The starting design was a 64-residue minibinder that laid two helices against a DNA-binding NarL/FixJ family response regulator from Nonomuraea. No structure or binding outcome described here was measured; all were derived from computation.

Target sequence: MTAIRVLIADDQADVRGAIMMILNGTDDIEVVGEAGDGEQAVTMARELRPDVVLMDVRMPRLDGVSAAGRLTGVCAVLILTTFATDEDASRARRAGVAGFLLKDTEATALVEAVRAAARGSG

Starting design: MSREEKKRNARDIVRAYKRKKGIPRVDDSNAEFLHNLFVYLVRLKGVSEREARRMIREVLEELN

Folding the sequences together gives this model.
């Protein structure tokens, strides 16, 4: 089976690098692109058709929950954020995201969440 | 997350990298990886810069 294809959307380049390091430690996950804002994330996801988008909430131009709403039916979205309010979680659930994780989540848990999200997209 | 849990995460990441690259040691020739591990500890796990450098040193001493 081919690798799980992931797009990382976060406006902080060094954070994207750290996340890519974690995913690159696996044999079954490939990062196929990076986006620096929510509008770019939507455009790239439609073009690249990744299995999963790892989506930060707080991004310029279009926030990650709004971006996830635009990707319904296109790919699985897994929210990865520094802080989560009950309202953020409710908005994400209504947008139909595959999951909602904090950035301080254990590295193995992040990898498993990506795998789970990819299974739900197929 | 406790210091020990954060260090365990770092250890797992180094172990995975060594396996993926097929190398027995991680050192300064792996600068990009070490930088990303530092960023992970500081930016994602909230570890101070000084403590992150200490944790990385400890993990490498254990695994190298």
């Amino acid at each position: 089976m081919t690798a799980i294809r992931v797009l990382i959307a976060d406006d902080q380049a060094d954070v994207r690098g750290a996340i890519m390091m974690i995913l690159n430690g696996t044999d079954d996950i490939e990062v196929v692109g990076e986006a620096g804002d929510g509008e770019q994330a939507v455009t790239m996801a439609r073009e690249l058709r990744p299995d999963v988008v790892l989506m930060d909430v707080r991004m310029p131009r279009l926030d990650g929950v709004s971006a996830a709403g635009r990707l319904t039916g296109v790919c699985a979205v897994l929210i990865l954020t520094t802080f989560a309010t009950d309202e953020d979680a409710s908005r994400a659930r209504r947008a139909g995201v595959a999951g909602f994780l904090l950035k301080d989540t254990e590295a193995t848990a992040l990898v498993e969440a990506v795998r789970a999200a990819a299974r739900g997209s197929g | 997350m406790s210091r020990e849990e954060k260090k365990r995460n770092a250890r797992d990441i180094v172990r995975a990298y060594k396996r993926k690259k097929g190398i027995p040691r991680v050192d300064d020739s792996n600068a990009e990886f070490l930088h990303n591990l530092f960023v992970y500890l500081v930016r994602l796990k909230g570890v101070s810069e000084r403590e992150a450098r200490r944790m990385i040193r400890e993990v490498l001493e254990e695994l190298n």

The binder's Ile13, Phe33, Asn36, Leu37 and Tyr40 gathered around Met21, on a target helix. Its first helix also reached the target's Asp27 and Glu106, while its second met Asp14 and the loop from Lys103 to Thr105. Each variant was made from, and compared with, the best design up to that point, called the template.

The binder carrying p.Arg19Phe was predicted to bind worse. Arg19, in the first helix, had formed a salt bridge with the target's Asp27 and a hydrogen bond to the backbone of Gly25. Phenylalanine can form neither and made no lasting contact, which probably accounted for the decline.

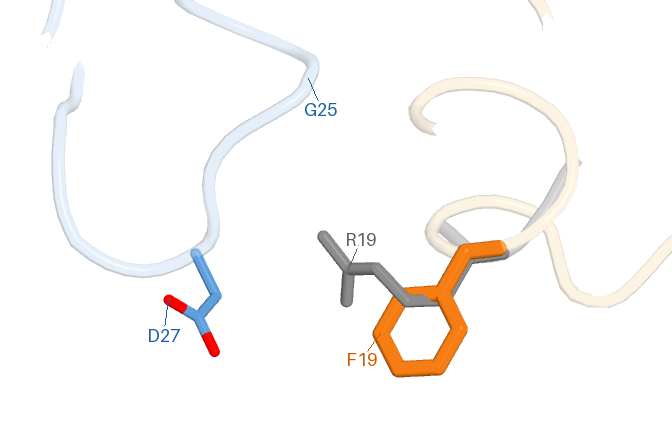
The p.Arg19Phe change beside Gly25 and Asp27, with the old side chain gray, the new one orange and target residues blue. Only one of the repeated predictions is pictured each time, with dashes for its possible hydrogen bonds; the text counts only contacts that most of the models share.

Together, p.Asn9Ile and p.Phe33His were predicted to be very harmful. Asn9 had touched the target's Glu106 and hydrogen-bonded to the Ala107 backbone, while Phe33 had rested against Met21. The variant could not be placed reliably on the target, so its new contacts were unknown and neither change could be singled out.

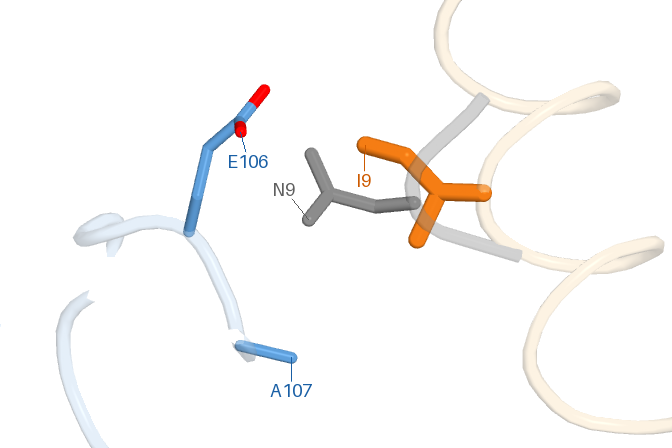
The p.Asn9Ile change near target residues Glu106 and Ala107.

With p.Ala16Arg, the binder was predicted to bind worse. Ala16, in the first helix, had only grazed the target's Gly25, and arginine added just a faint contact with Thr108. The binder's Lys20 gained a salt bridge to Asp27, but Asn9 and Arg19 lost their hydrogen bonds to the target backbone, suggesting that the larger side chain unsettled its neighbours.

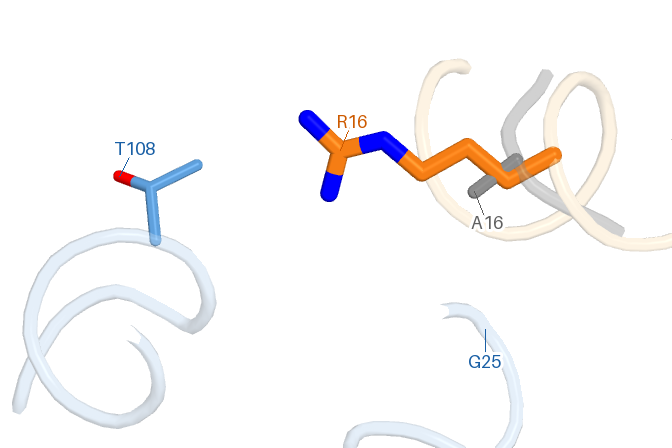
The p.Ala16Arg change near target residues Gly25 and Thr108.

In the second helix, p.Arg43Leu was predicted to be harmful. Arg43 had hydrogen-bonded to the target's Gln12, paired with Asp14 and leaned against Val15, whereas leucine merely brushed the latter two. A nonpolar side chain may have been a poor match for this partly polar patch.

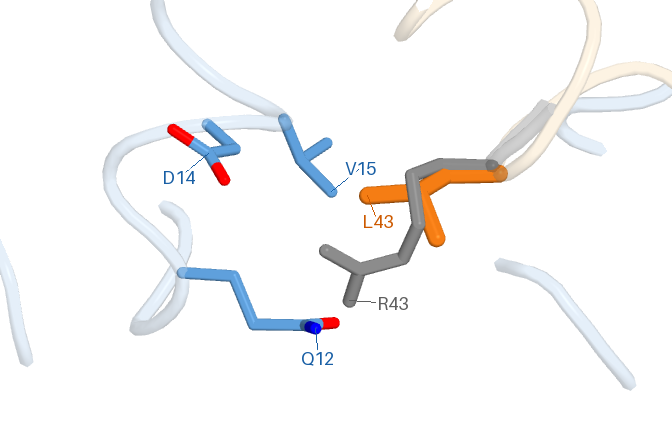
The p.Arg43Leu change near target residues Gln12, Asp14 and Val15.

The p.Asn9Ser variant was predicted to bind better and became the template. Where asparagine had touched the target's Glu106 and bonded to the Ala107 backbone, serine kept only a light touch on Glu106. A smaller polar residue may have fitted more easily, but the contacts did not explain the gain.

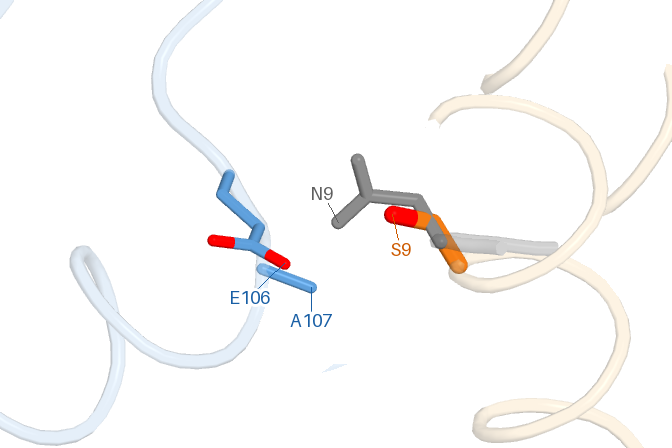
The p.Asn9Ser change near target residues Glu106 and Ala107.

Combining p.Phe33Leu with p.Asn36Glu gave a variant predicted to bind much worse. Both original residues, in the second helix, had lain against the target's Met21, and Asn36 also against Gly17. No dependable model of the complex emerged. Loss of the aromatic ring or a new charge beside a nonpolar surface could have been responsible.

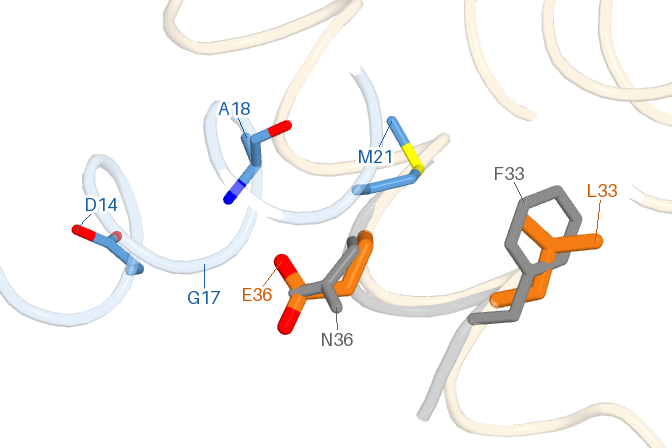
The p.Asn36Glu and p.Phe33Leu changes near target residues Asp14, Gly17, Ala18 and Met21.

One turn along from Phe33, p.Leu37Tyr was predicted to be strongly harmful. Tyrosine touched the target's Met21, as leucine had. Elsewhere, the binder's Ile13 gained contact with Ala107 and its Lys45 lost a hydrogen bond to the Thr105 backbone. These shifts hardly explained so large a decline, although the bulkier ring may have strained the fit between the helices.

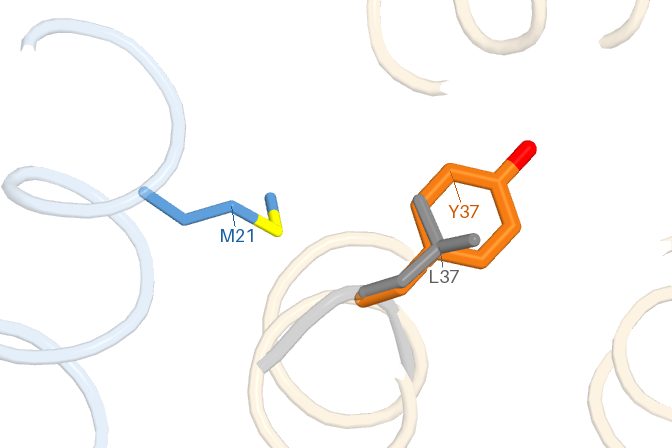
The p.Leu37Tyr change beside the target's Met21.

The pair p.Asn30Asp and p.Val47Met was predicted to be helpful, and both changes entered the template. The two positions lay in binder loops and had no persistent contact with the target before or after. The contacts thus offered no explanation, and neither change could be credited alone.

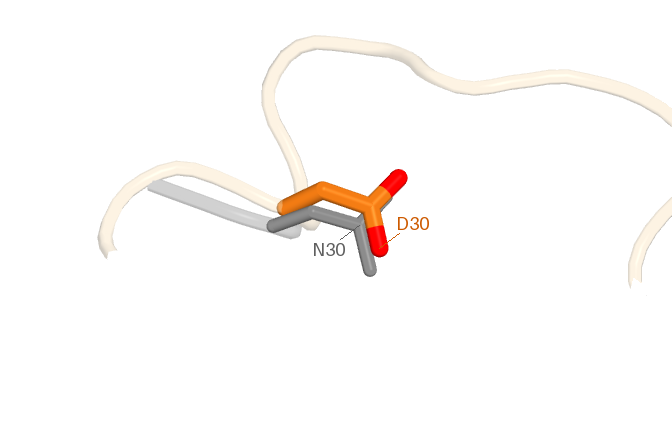
The p.Asn30Asp change, with no target residue close enough to be drawn.

In the first helix, p.Ile13Leu was predicted to be harmless but no improvement, and was not kept. Isoleucine had rested against the target's Met21, and leucine lay against Ile22 instead. Trading one hydrophobic contact for another apparently mattered little.

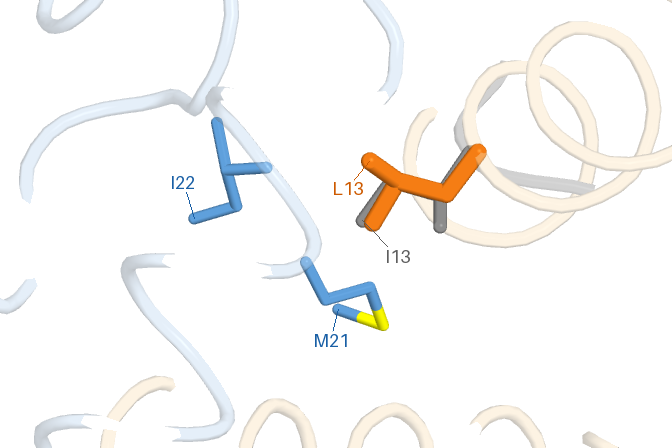
The p.Ile13Leu change beside target residues Met21 and Ile22.

The variant with p.Lys45Leu was predicted to bind much better and became the template. Lys45, at the end of the second helix, had hydrogen-bonded to the backbone of the target's Asp104 and Thr105. Leucine gave up these bonds but stayed against Asp104. The binder's Met1 gained contact with Asp104 and Thr105, and its Ser9 with Glu106, while Leu37 and Tyr40 eased away from Met21. A shorter, uncharged side chain may have let the binder settle closer to this loop.

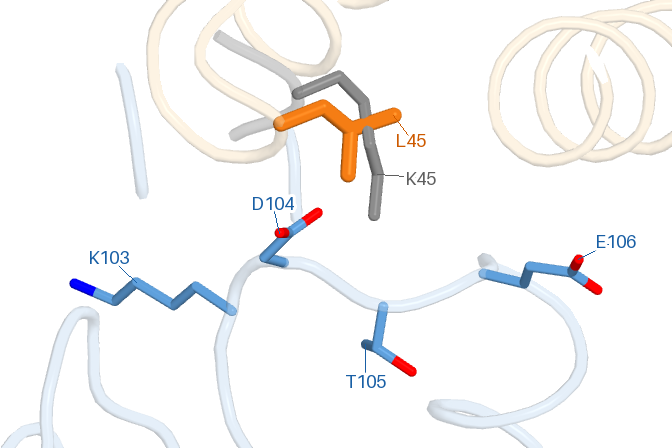
The p.Lys45Leu change beside the target loop from Lys103 to Glu106.

When p.Arg19Tyr was paired with p.Leu37Asn, the binder was predicted to bind far worse. Arg19 had held the target's Gly25 and Asp27, while Leu37 now only skimmed Met21. The variant's position on the target was too uncertain to read. Removing the positive charge and making a hydrophobic helix position polar were both plausible causes.

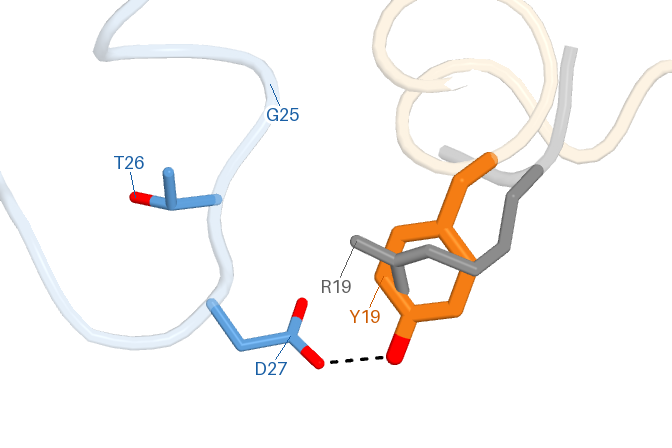
The p.Arg19Tyr change near target residues Gly25, Thr26 and Asp27.

The combination of p.Arg19Lys and p.Leu37Tyr was predicted to be very harmful. Despite its charge, lysine kept neither of arginine's links to the target's Gly25 and Asp27, and tyrosine, like leucine, scarcely reached Met21. The binder's Met1 also left Asp104 and Thr105, although Ser9 gained a hydrogen bond to Glu106. Since p.Leu37Tyr alone had been strongly unfavourable in an earlier template, the cost of lysine remained uncertain.

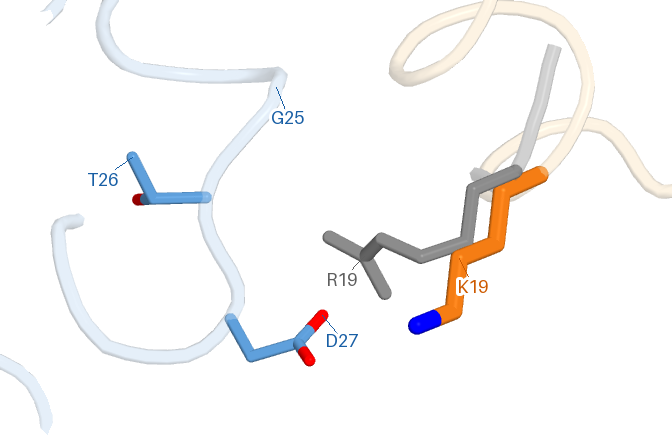
The p.Arg19Lys change near target residues Gly25, Thr26 and Asp27.

A variant bearing p.Val39Tyr and p.Arg43Ile was predicted to bind worse. In the second helix, Val39 had touched the target's Asp14 and Ala18, but tyrosine kept only Asp14. Isoleucine lost arginine's bonds to Gln12 and Asp14 and just grazed Val15. The result echoed p.Arg43Leu, though the tyrosine could equally have contributed.

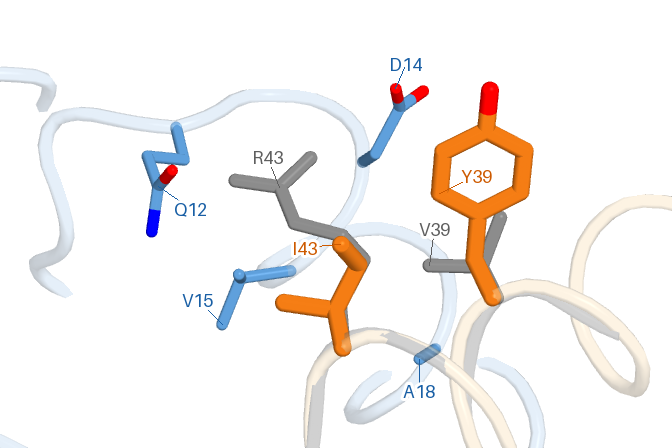
The p.Val39Tyr and p.Arg43Ile changes near target residues Gln12, Asp14, Val15 and Ala18.

Reversing a charge with p.Arg43Asp was predicted to be harmless, with no gain, and the template kept arginine. Aspartate lost the same bonds to the target's Gln12 and Asp14 and only brushed Val15. The salt bridge therefore seemed dispensable in this template. The position may simply have preferred a polar residue, but the contacts did not distinguish aspartate from the hydrophobic replacements.

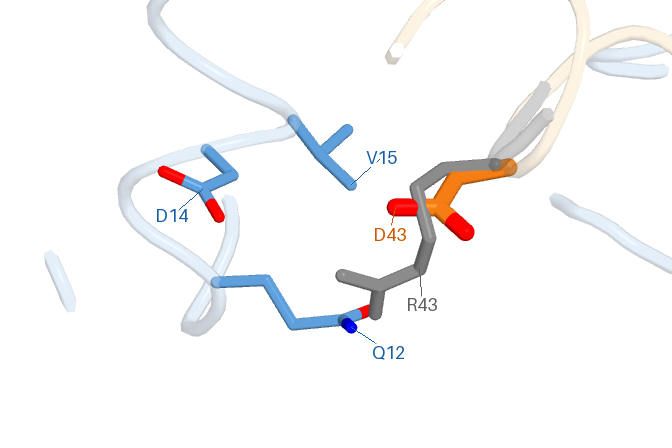
The p.Arg43Asp change near target residues Gln12, Asp14 and Val15.

With p.Glu5Ile, the binder was predicted to bind about as well as the template, which stayed unchanged. Glu5, in the first helix, had sat near the like charge of the target's Glu106, and isoleucine rested against that residue instead. Any repulsion was presumably weak, as it often is where water screens the charges.

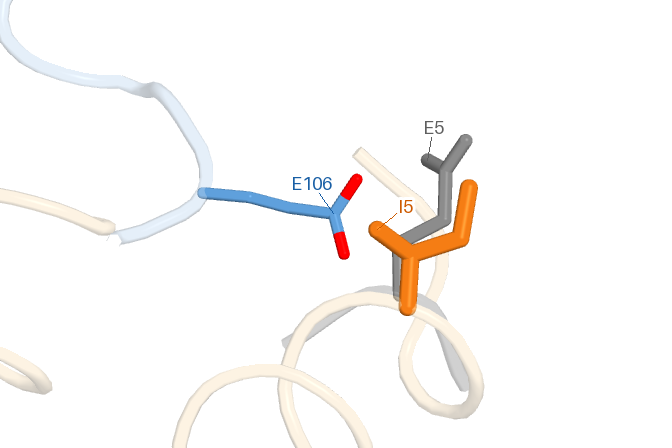
The p.Glu5Ile change beside the target's Glu106.

The p.Leu45Arg change was predicted to be harmful, and leucine was retained. Arginine preserved leucine's contact with the target's Asp104 and added a salt bridge and a backbone hydrogen bond there. The binder's Leu37 and Tyr40 returned to Met21, but Met1 lost Thr105 and Glu106. As with lysine, a long, charged side chain seemed to come at the expense of the neighbouring fit.

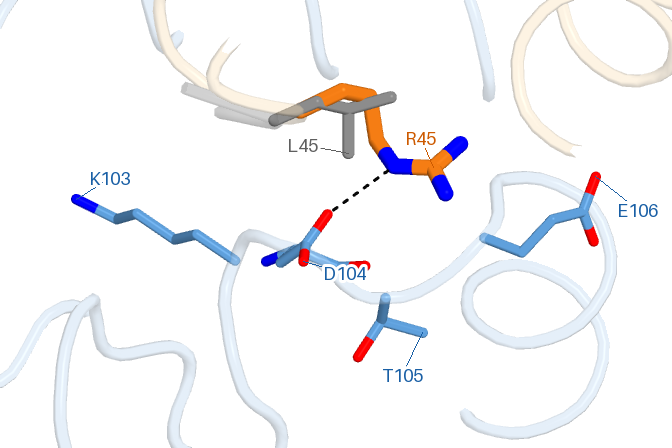
The p.Leu45Arg change beside the target loop from Lys103 to Glu106.

The best design overall carried p.Asn9Ser, p.Asn30Asp, p.Lys45Leu and p.Val47Met. It was predicted to bind much better than the starting design, and its interface was modelled with confidence.

Final design: MSREEKKRSARDIVRAYKRKKGIPRVDDSDAEFLHNLFVYLVRLLGMSEREARRMIREVLEELN

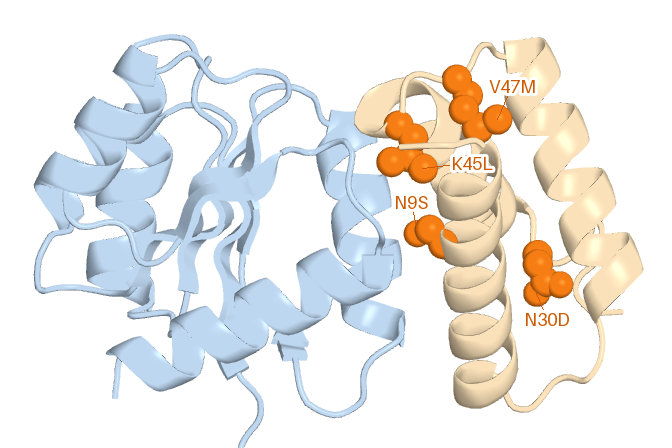
The final complex, with the target pale blue, the binder pale orange and the side chains that differ from the start as orange spheres.

The predictions favoured a binder that covered the target's Met21 and Ile22 with hydrophobic side chains and made polar links at the edges. On the binder, this meant isoleucine or leucine at position 13, leucine at 37, and arginine at 19 to reach the target's Gly25 and Asp27. Binder residues Phe33, Asn36, Val39 and Tyr40 also carried the interface, although none was changed alone. Along the target stretch from Asp104 to Ala107, the predictions preferred a small serine at binder position 9 and a nonpolar leucine at 45, even beside an acidic residue. Asp30 and Met47 were supported only as a pair, while position 43 accepted arginine or aspartate and position 5 glutamate or isoleucine. The choices to avoid, by these predictions, were arginine at 16, an aromatic ring at 19 or 37, a branched hydrophobic residue at 43, and a long, positively charged side chain at 45.